Mutations in a nanobody directed at a bacterial cupin

The target was a bacterial Cupin 2 conserved barrel domain-containing protein: MIITRLYNDEKGESHFTDIEVEIFDSGNIGKLSEKFPVNEIIFRETSGDYYYDFHNAPQRQFIILLEGEIQIETSLGEVRNFKAGEVLLVEDTEGKGHKTKSVDGKLRRSIFVTLGDNDVKIE

The starting binder was a nanobody, numbered sequentially rather than by an antibody scheme: QVQLQESGGGLVQAGGSLRLSCAASGSISSINKMGWYRQAPGKQRELVAAIYSKGSTFYANSVKGRFTISRDNAANTVYLQMNSLKPEDTAVYYCNVQLIIGSVYTEQYWGQGTQVTVSS

Predicted starting complex, target first:
Amino acid sequence: MIITRLYNDEKGESHFTDIEVEIFDSGNIGKLSEKFPVNEIIFRETSGDYYYDFHNAPQRQFIILLEGEIQIETSLGEVRNFKAGEVLLVEDTEGKGHKTKSVDGKLRRSIFVTLGDNDVKIE
Amino acid sequence: QVQLQESGGGLVQAGGSLRLSCAASGSISSINKMGWYRQAPGKQRELVAAIYSKGSTFYANSVKGRFTISRDNAANTVYLQMNSLKPEDTAVYYCNVQLIIGSVYTEQYWGQGTQVTVSS
């Protein structure tokens, strides 16, 4: 299962990379990943006309998109669009951060899952 | 709203020192980051130094070993000690504060900028 990771390098620039989360045959229930410890879950709904200038993630967190399309721009100008069914791992907790905006004008629904102080690798 | 008051800029000879300060006031909830950006004429604004709520710091490679960031949490004030200044450090320096909103989002606030000029 492929998810997008947004992270900062040691120079403070933000970047995208793709992570393959390994999933294993688990019998009749299908394929499952390893367990990942998490801290909090937050449900979010916002209007489809938002724009957030450069900012950092406050902690390592997943963003699970349920409705609406967003665009994220890195500090070096790389742009990606994300839509419903996509999962982001946002880890640019230091450096210049990223921009986020709505791109389809529609209601945005998402879930945030925070990792807290867990030093877990998502792989 | 958040207001940022910068001070400490000016003209200095190469090799000299300056200390910038920035006091944050107003509706200050939870601070994620306090720091300094700079912008020289014809260049993009760059992050110079930051201190994060967890106590970690960041420095641009061009200033490591010469600049030191610190904070006074009781006064919501961040400082940038700039030693061994070089002409290439000449820029407008901007205070930057990020507040945490709703646990999962951050919002930035900027000072008006203070000029630092390093003569050769």

Structures and outcomes alike were computational: prediction, not an assay, decided each verdict.

The first variant carried Gln98Glu in CDR3 and, judged against the starting design, was predicted to bind better. The glutamine had rested against the target's Asn56 and hydrogen-bonded to it, whereas the glutamate bonded to that residue's backbone. A carboxylate is a strong acceptor and may have suited the main chain of this loop better than a neutral amide. This variant became the working design.

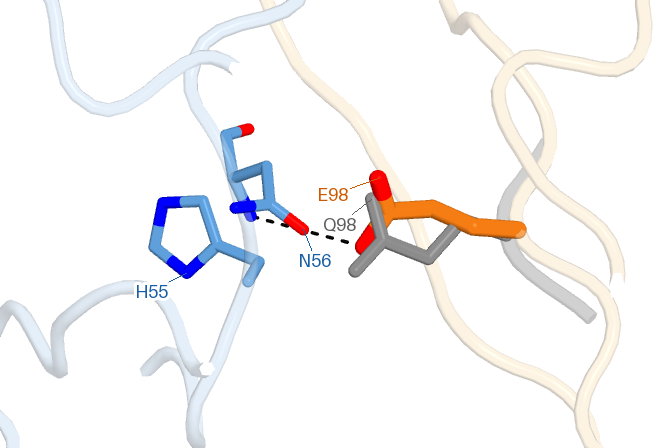
Gln98Glu is shown with the old side chain in gray, the new one in orange and the target's His55 and Asn56 in blue. In every panel, a dashed line is a polar contact in that particular model; the text goes by what most predictions agree on, which may be fewer bonds.

Tyr52Phe+Glu98Gly, spanning CDR2 and CDR3, was compared with the working design, and its predicted binding was worse. The binder's Phe52 still lay against target Glu94 but lacked the tyrosine's hydrogen bond to the Gly95 backbone, and Gly98 made no lasting contact. Binder Lys33 and Leu47 also let go of Gly95. Two polar anchors had disappeared together, so neither mutation could be blamed alone.

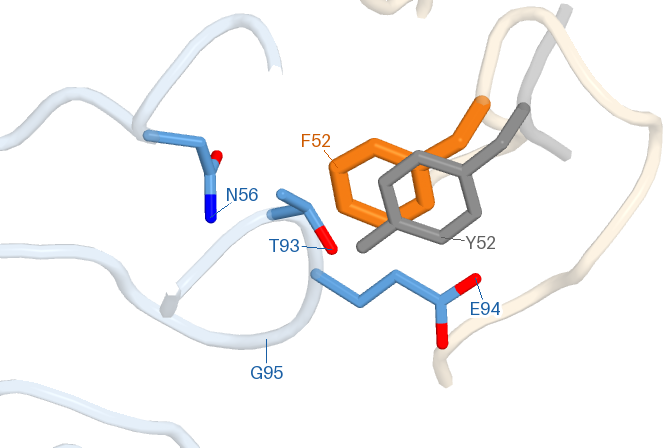
Tyr52Phe is shown with target Asn56, Thr93, Glu94 and Gly95.

Thr106Ile, in CDR3, was expected to weaken binding. The threonine had both touched target Pro58 and hydrogen-bonded to the Asn56 backbone. Isoleucine kept Pro58 and reached His55, but had no hydroxyl for the bond, and binder Lys33 lost its bond to target Gly95. These losses apparently outweighed new contacts from binder Glu98 and Tyr105 to target His55 and Arg44, respectively.

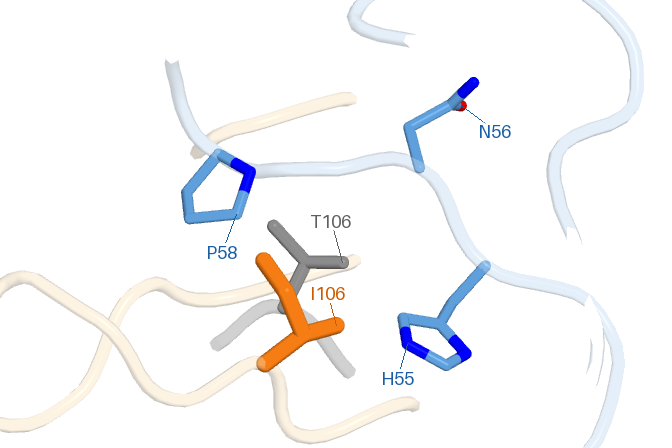
Thr106Ile is shown with target His55, Asn56 and Pro58.

With Ile100Met+Thr106Met, both in CDR3, the modelled hold on the target was far looser than the working design's. Both original residues had leaned on target Pro58. With the methionines, the nanobody could not be placed reliably, leaving no new contacts to interpret. Long, flexible chains may have fitted the proline less well than compact, branched ones, although the pair's effects could not be separated.

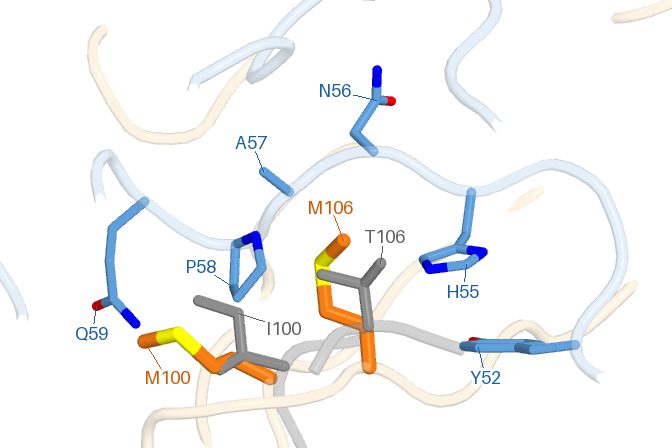
Ile100Met+Thr106Met is shown with target Tyr52 and the stretch from His55 to Gln59.

Judged against the working design, Gln108Ile, near the end of CDR3, diminished predicted binding. In this background the glutamine only grazed target Phe54, His55 and Asn56. The isoleucine settled against His55, as did binder Glu98. Since packing was gained, the contacts did not explain the decline.

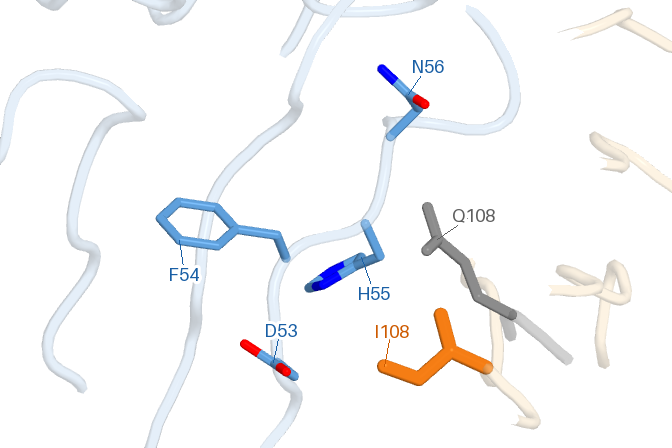
Gln108Ile is shown with target Asp53, Phe54, His55 and Asn56.

The Asn32His variant, altered in CDR1, was assessed next, and its computed binding was better. The asparagine had scarcely reached target Asn56, Ala57 and Pro58. Histidine lay against Pro58 and hydrogen-bonded to the backbone of target Thr93. Its ring offers both a flat face and polar nitrogens, which probably allowed it to bridge the two loops. The mutation joined Gln98Glu in the working design.

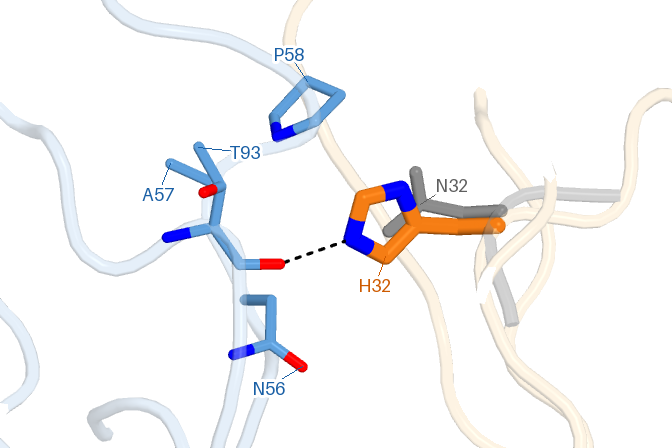
Asn32His is shown with target Asn56, Ala57, Pro58 and Thr93.

There was reason to expect much weaker binding from Val104Pro+Thr106Ala in CDR3. Proline preserved the valine's contacts with the target's strands, namely packing against Ile42 and Phe112 and a main-chain hydrogen bond to Gln61. Alanine gave up the threonine's contacts with target Asn56 and Pro58, bonding instead through its backbone to the target's Tyr52. Binder Gln108 gained contacts with target Tyr52 and His55, while Lys33 lost its bond to Gly95. The direct losses lay at position 106, but this variant did not isolate them.

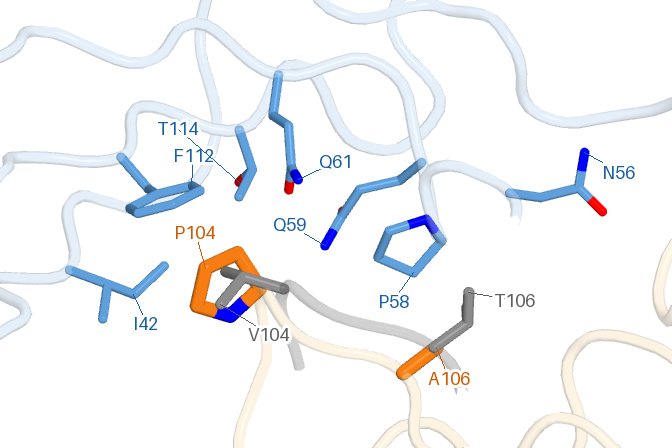
Val104Pro+Thr106Ala is shown with target residues including Ile42, Asn56, Pro58, Gln61 and Phe112.

With Tyr52Phe alone, the binder's predicted hold was looser than the working design's. The ring sat against target Glu94 and Gly95, but the hydrogen bond to the Gly95 backbone was gone. So were the contacts of binder Lys33 and Leu47 with Gly95, and of binder Phe58 with target Lys11. Because only a hydroxyl had been removed, that group seemed to help seat the surrounding patch.

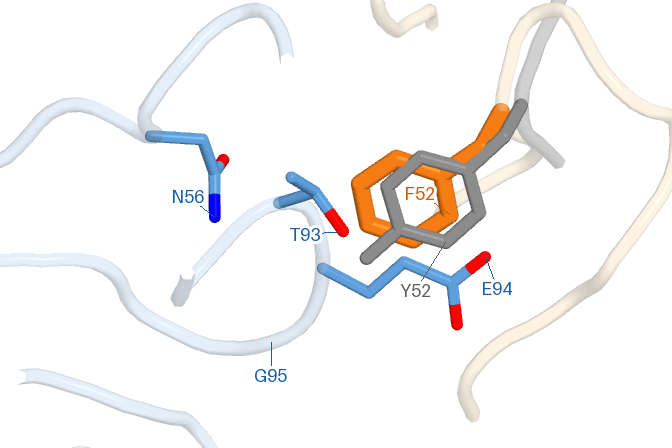
Tyr52Phe is shown beside target Asn56, Thr93, Glu94 and Gly95.

Relative to the working design, His32Thr greatly diminished predicted binding. The histidine had linked target Pro58 and Thr93, and with threonine in CDR1 no dependable arrangement of the complex emerged. Threonine was plausibly too short to span the two loops, much as the original asparagine had failed to do.

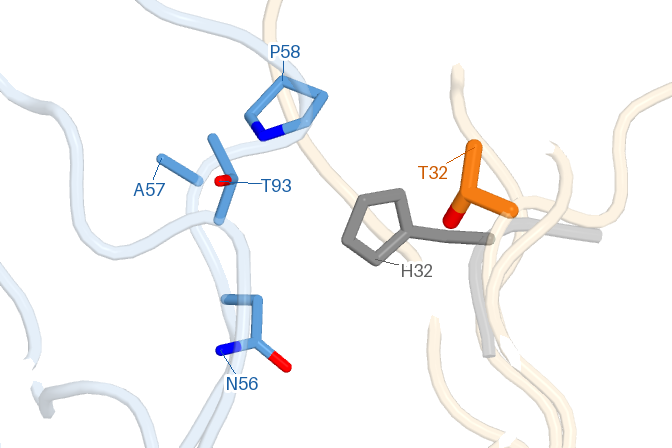
His32Thr is shown with target Asn56, Ala57, Pro58 and Thr93.

His32Gln was weighed against the same working design, and its modelled binding was far worse. Yet glutamine retained both the packing on target Pro58 and the bond to the Thr93 backbone, and added a bond to the Ala57 backbone. The contacts did not account for the result. Taken with asparagine and threonine, it suggested that the rigid ring mattered more than hydrogen bonding alone.

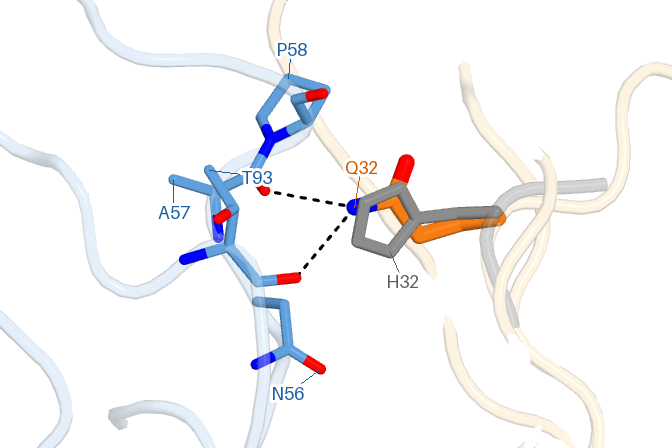
His32Gln is shown with target Asn56, Ala57, Pro58 and Thr93.

Glu98Met, in CDR3, was expected to make binding weaker. The glutamate had touched target Asn56 and bonded to its backbone. Methionine lay against His55 and Asn56 without that bond, although binder Lys33 gained one to Asn56. Nonpolar packing appeared to be a poor substitute for a strong acceptor facing this loop.

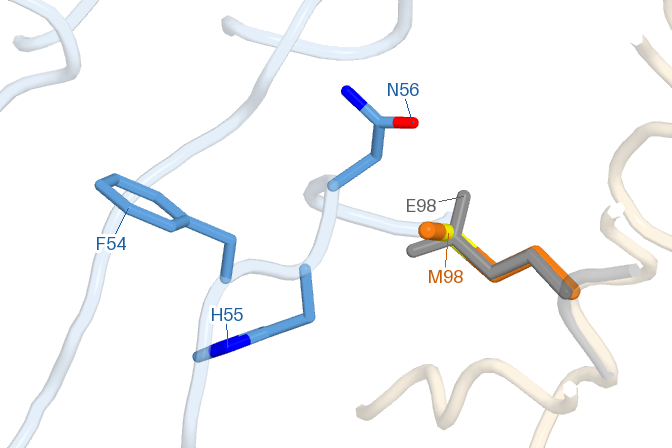
Glu98Met is shown with target Phe54, His55 and Asn56.

The Thr106Lys variant had a far looser computed hold than the working design. Threonine had fitted against target Pro58 while bonding to the Asn56 backbone, but the lysine variant found no convincing position on the target. A long, charged chain may have been hard to accommodate where CDR3 ran close to this loop.

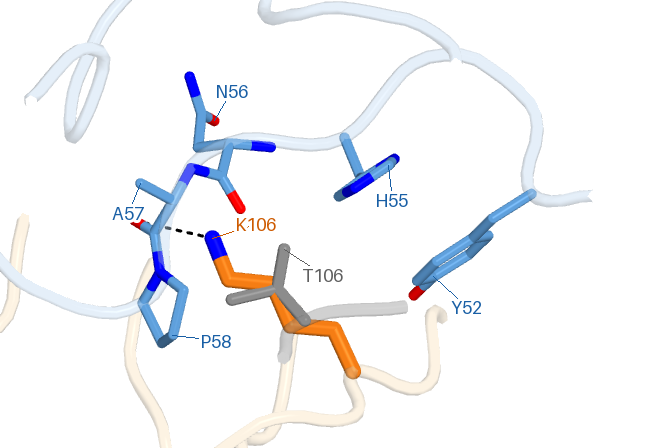
Thr106Lys is shown with target Tyr52 and the stretch from His55 to Pro58.

Judged against the working design, Tyr52Arg+Tyr105Lys sharply reduced predicted binding. The binder's Tyr52, in CDR2, had engaged target Glu94 and Gly95, while its Tyr105, in CDR3, had rested on the target's own Tyr52 and His55. With both rings exchanged for flexible, positively charged chains, the complex was too uncertain to read, and the share of each mutation remained unknown.

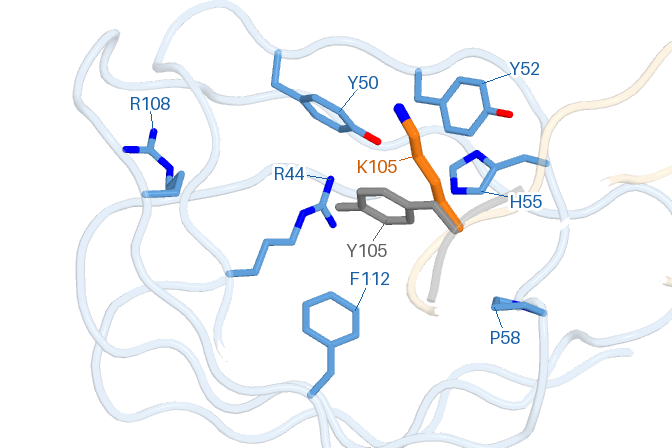
Tyr105Lys is shown with target residues including Arg44, Tyr52, His55 and Phe112.

Thr106Ile was tried again, now in the design containing His32, and its predicted binding was about equivalent. Isoleucine again kept target Pro58 and lost the bond to Asn56, but this time its backbone bonded to the target's Tyr52. Binder His32, Ser103 and Val104 gained contacts with target Thr93, Glu40 and Gln61, respectively, while Lys33 lost its bond to Gly95 and Glu98 its packing on Asn56. The gains and losses may have cancelled, implying that the hydroxyl's value depended on its surroundings. Threonine was retained.

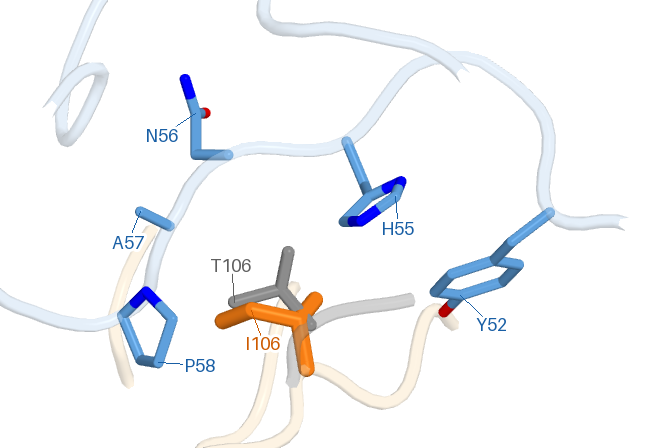
Thr106Ile is shown with target Tyr52 and the stretch from His55 to Pro58.

There was reason to expect stronger binding from Val104Pro+Tyr105Phe in CDR3. Proline kept the valine's contacts with target Ile42, Phe112 and Gln61. Whereas the tyrosine had lain on target Tyr52 and His55, phenylalanine lay on the strand residues Ile42, Arg44 and Phe112. Binder Ser103 gained hydrogen bonds to target Glu40 and Gln59, and His32 gained packing on Thr93. Lost were the bonds from binder Lys33 to Gly95 and from Thr106 to Asn56, along with the packing of Glu98 on Asn56.

A ring without a hydroxyl may have suited the largely nonpolar strand surface, and proline may have stiffened the loop, but neither mutation was tested alone. Both were carried into the working design.

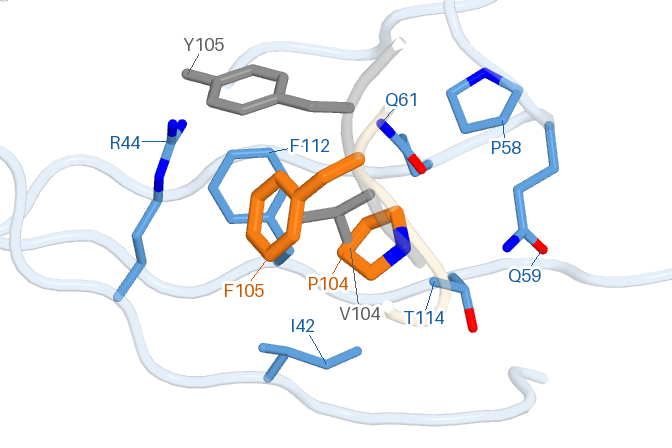
Val104Pro+Tyr105Phe is shown with target residues including Ile42, Arg44, Gln61 and Phe112.

Against this new working design, the modelled hold of Thr106Ser was looser. The threonine now bonded to the target's Tyr52 through both backbone and side chain, while still touching Pro58. Serine kept both bonds but lost Pro58, as did binder Ile100. Threonine's extra methyl group therefore seemed to support the packing around the target's proline.

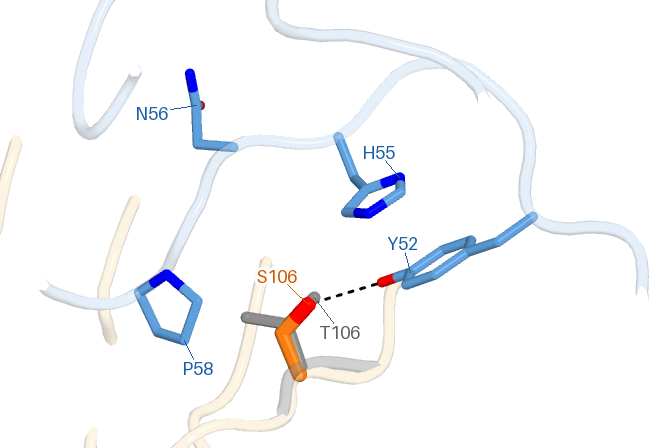
Thr106Ser is shown with target Tyr52, His55, Asn56 and Pro58.

Phe58Asn, in CDR2, greatly diminished predicted binding relative to the working design. The phenylalanine had covered target Lys11 and Gly12, whereas asparagine merely brushed those residues, Glu10 and Gly95. A glycine and the aliphatic stem of a lysine can offer a good bed for a broad ring, which a small polar amide probably could not replace.

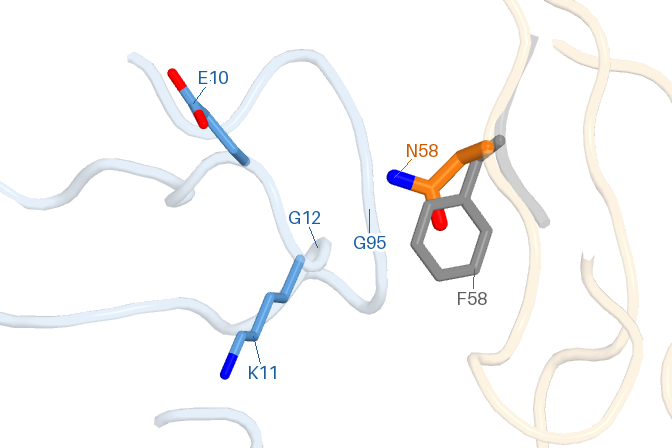
Phe58Asn is shown with target Glu10, Lys11, Gly12 and Gly95.

The Thr106Tyr variant was compared with the working design, and its computed binding was far worse. Threonine had engaged target Tyr52 and Pro58, but tyrosine yielded no trustworthy model of the complex. The ring was probably too bulky for a site that had favored compact, branched residues over both smaller and longer ones.

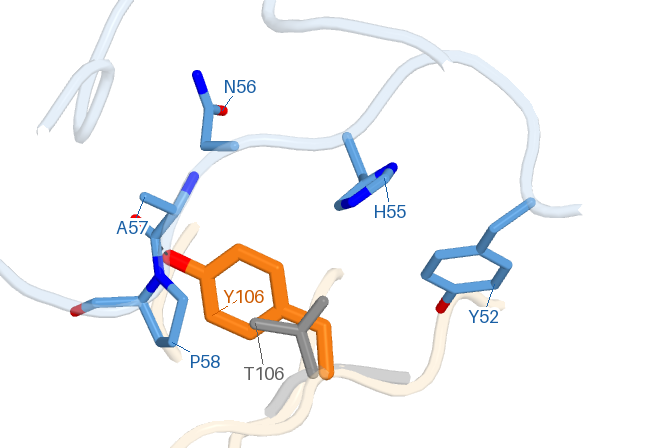
Thr106Tyr is shown with target Tyr52 and the stretch from His55 to Pro58.

The best design overall was Asn32His+Gln98Glu+Val104Pro+Tyr105Phe. It was predicted to bind far better than the starting nanobody, and its interface was modelled with confidence.

Its sequence was: QVQLQESGGGLVQAGGSLRLSCAASGSISSIHKMGWYRQAPGKQRELVAAIYSKGSTFYANSVKGRFTISRDNAANTVYLQMNSLKPEDTAVYYCNVELIIGSPFTEQYWGQGTQVTVSS

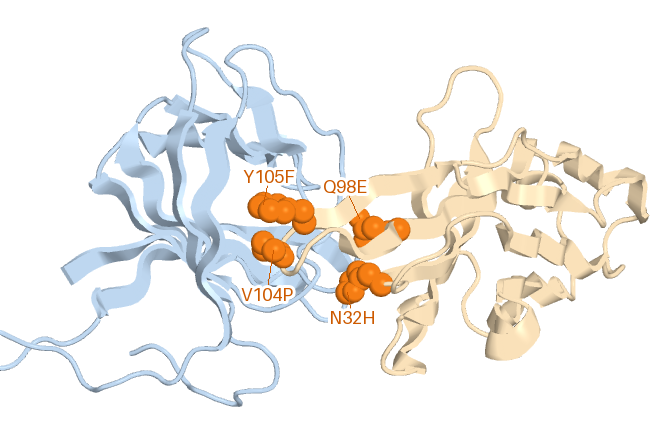
The final complex is shown with the target in pale blue, the binder in pale orange and the side chains that differ from the start as orange spheres.

The predictions favored a binder that paired hydrogen bonds to the backbone of the target's loops with close packing beside them. On the binder, this meant histidine at 32 between target Pro58 and Thr93, tyrosine at 52 with its hydroxyl for Gly95, glutamate at 98 for Asn56, and an aromatic ring at 58 over Lys11 and Gly12. Proline at 104 and phenylalanine at 105 were favored as a pair on the strand surface around target Ile42 and Phe112. At 106, nothing tried surpassed threonine, which offered a methyl group to target Pro58 and a hydroxyl to target Tyr52. Binder Leu47, Ser56, Ile100, Ser103 and Gln108 completed the interface, though only the last was varied alone.

The predictions disfavored removing the rings at binder positions 32 and 58 or the hydroxyl at 52, placing nonpolar residues at 98 or 108, and introducing positive charges at 52 and 105 together. They also disfavored shrinking residue 106 or making it long or bulky. Added contacts were not enough in themselves, and the favored side chains appeared to match the target in both shape and polarity.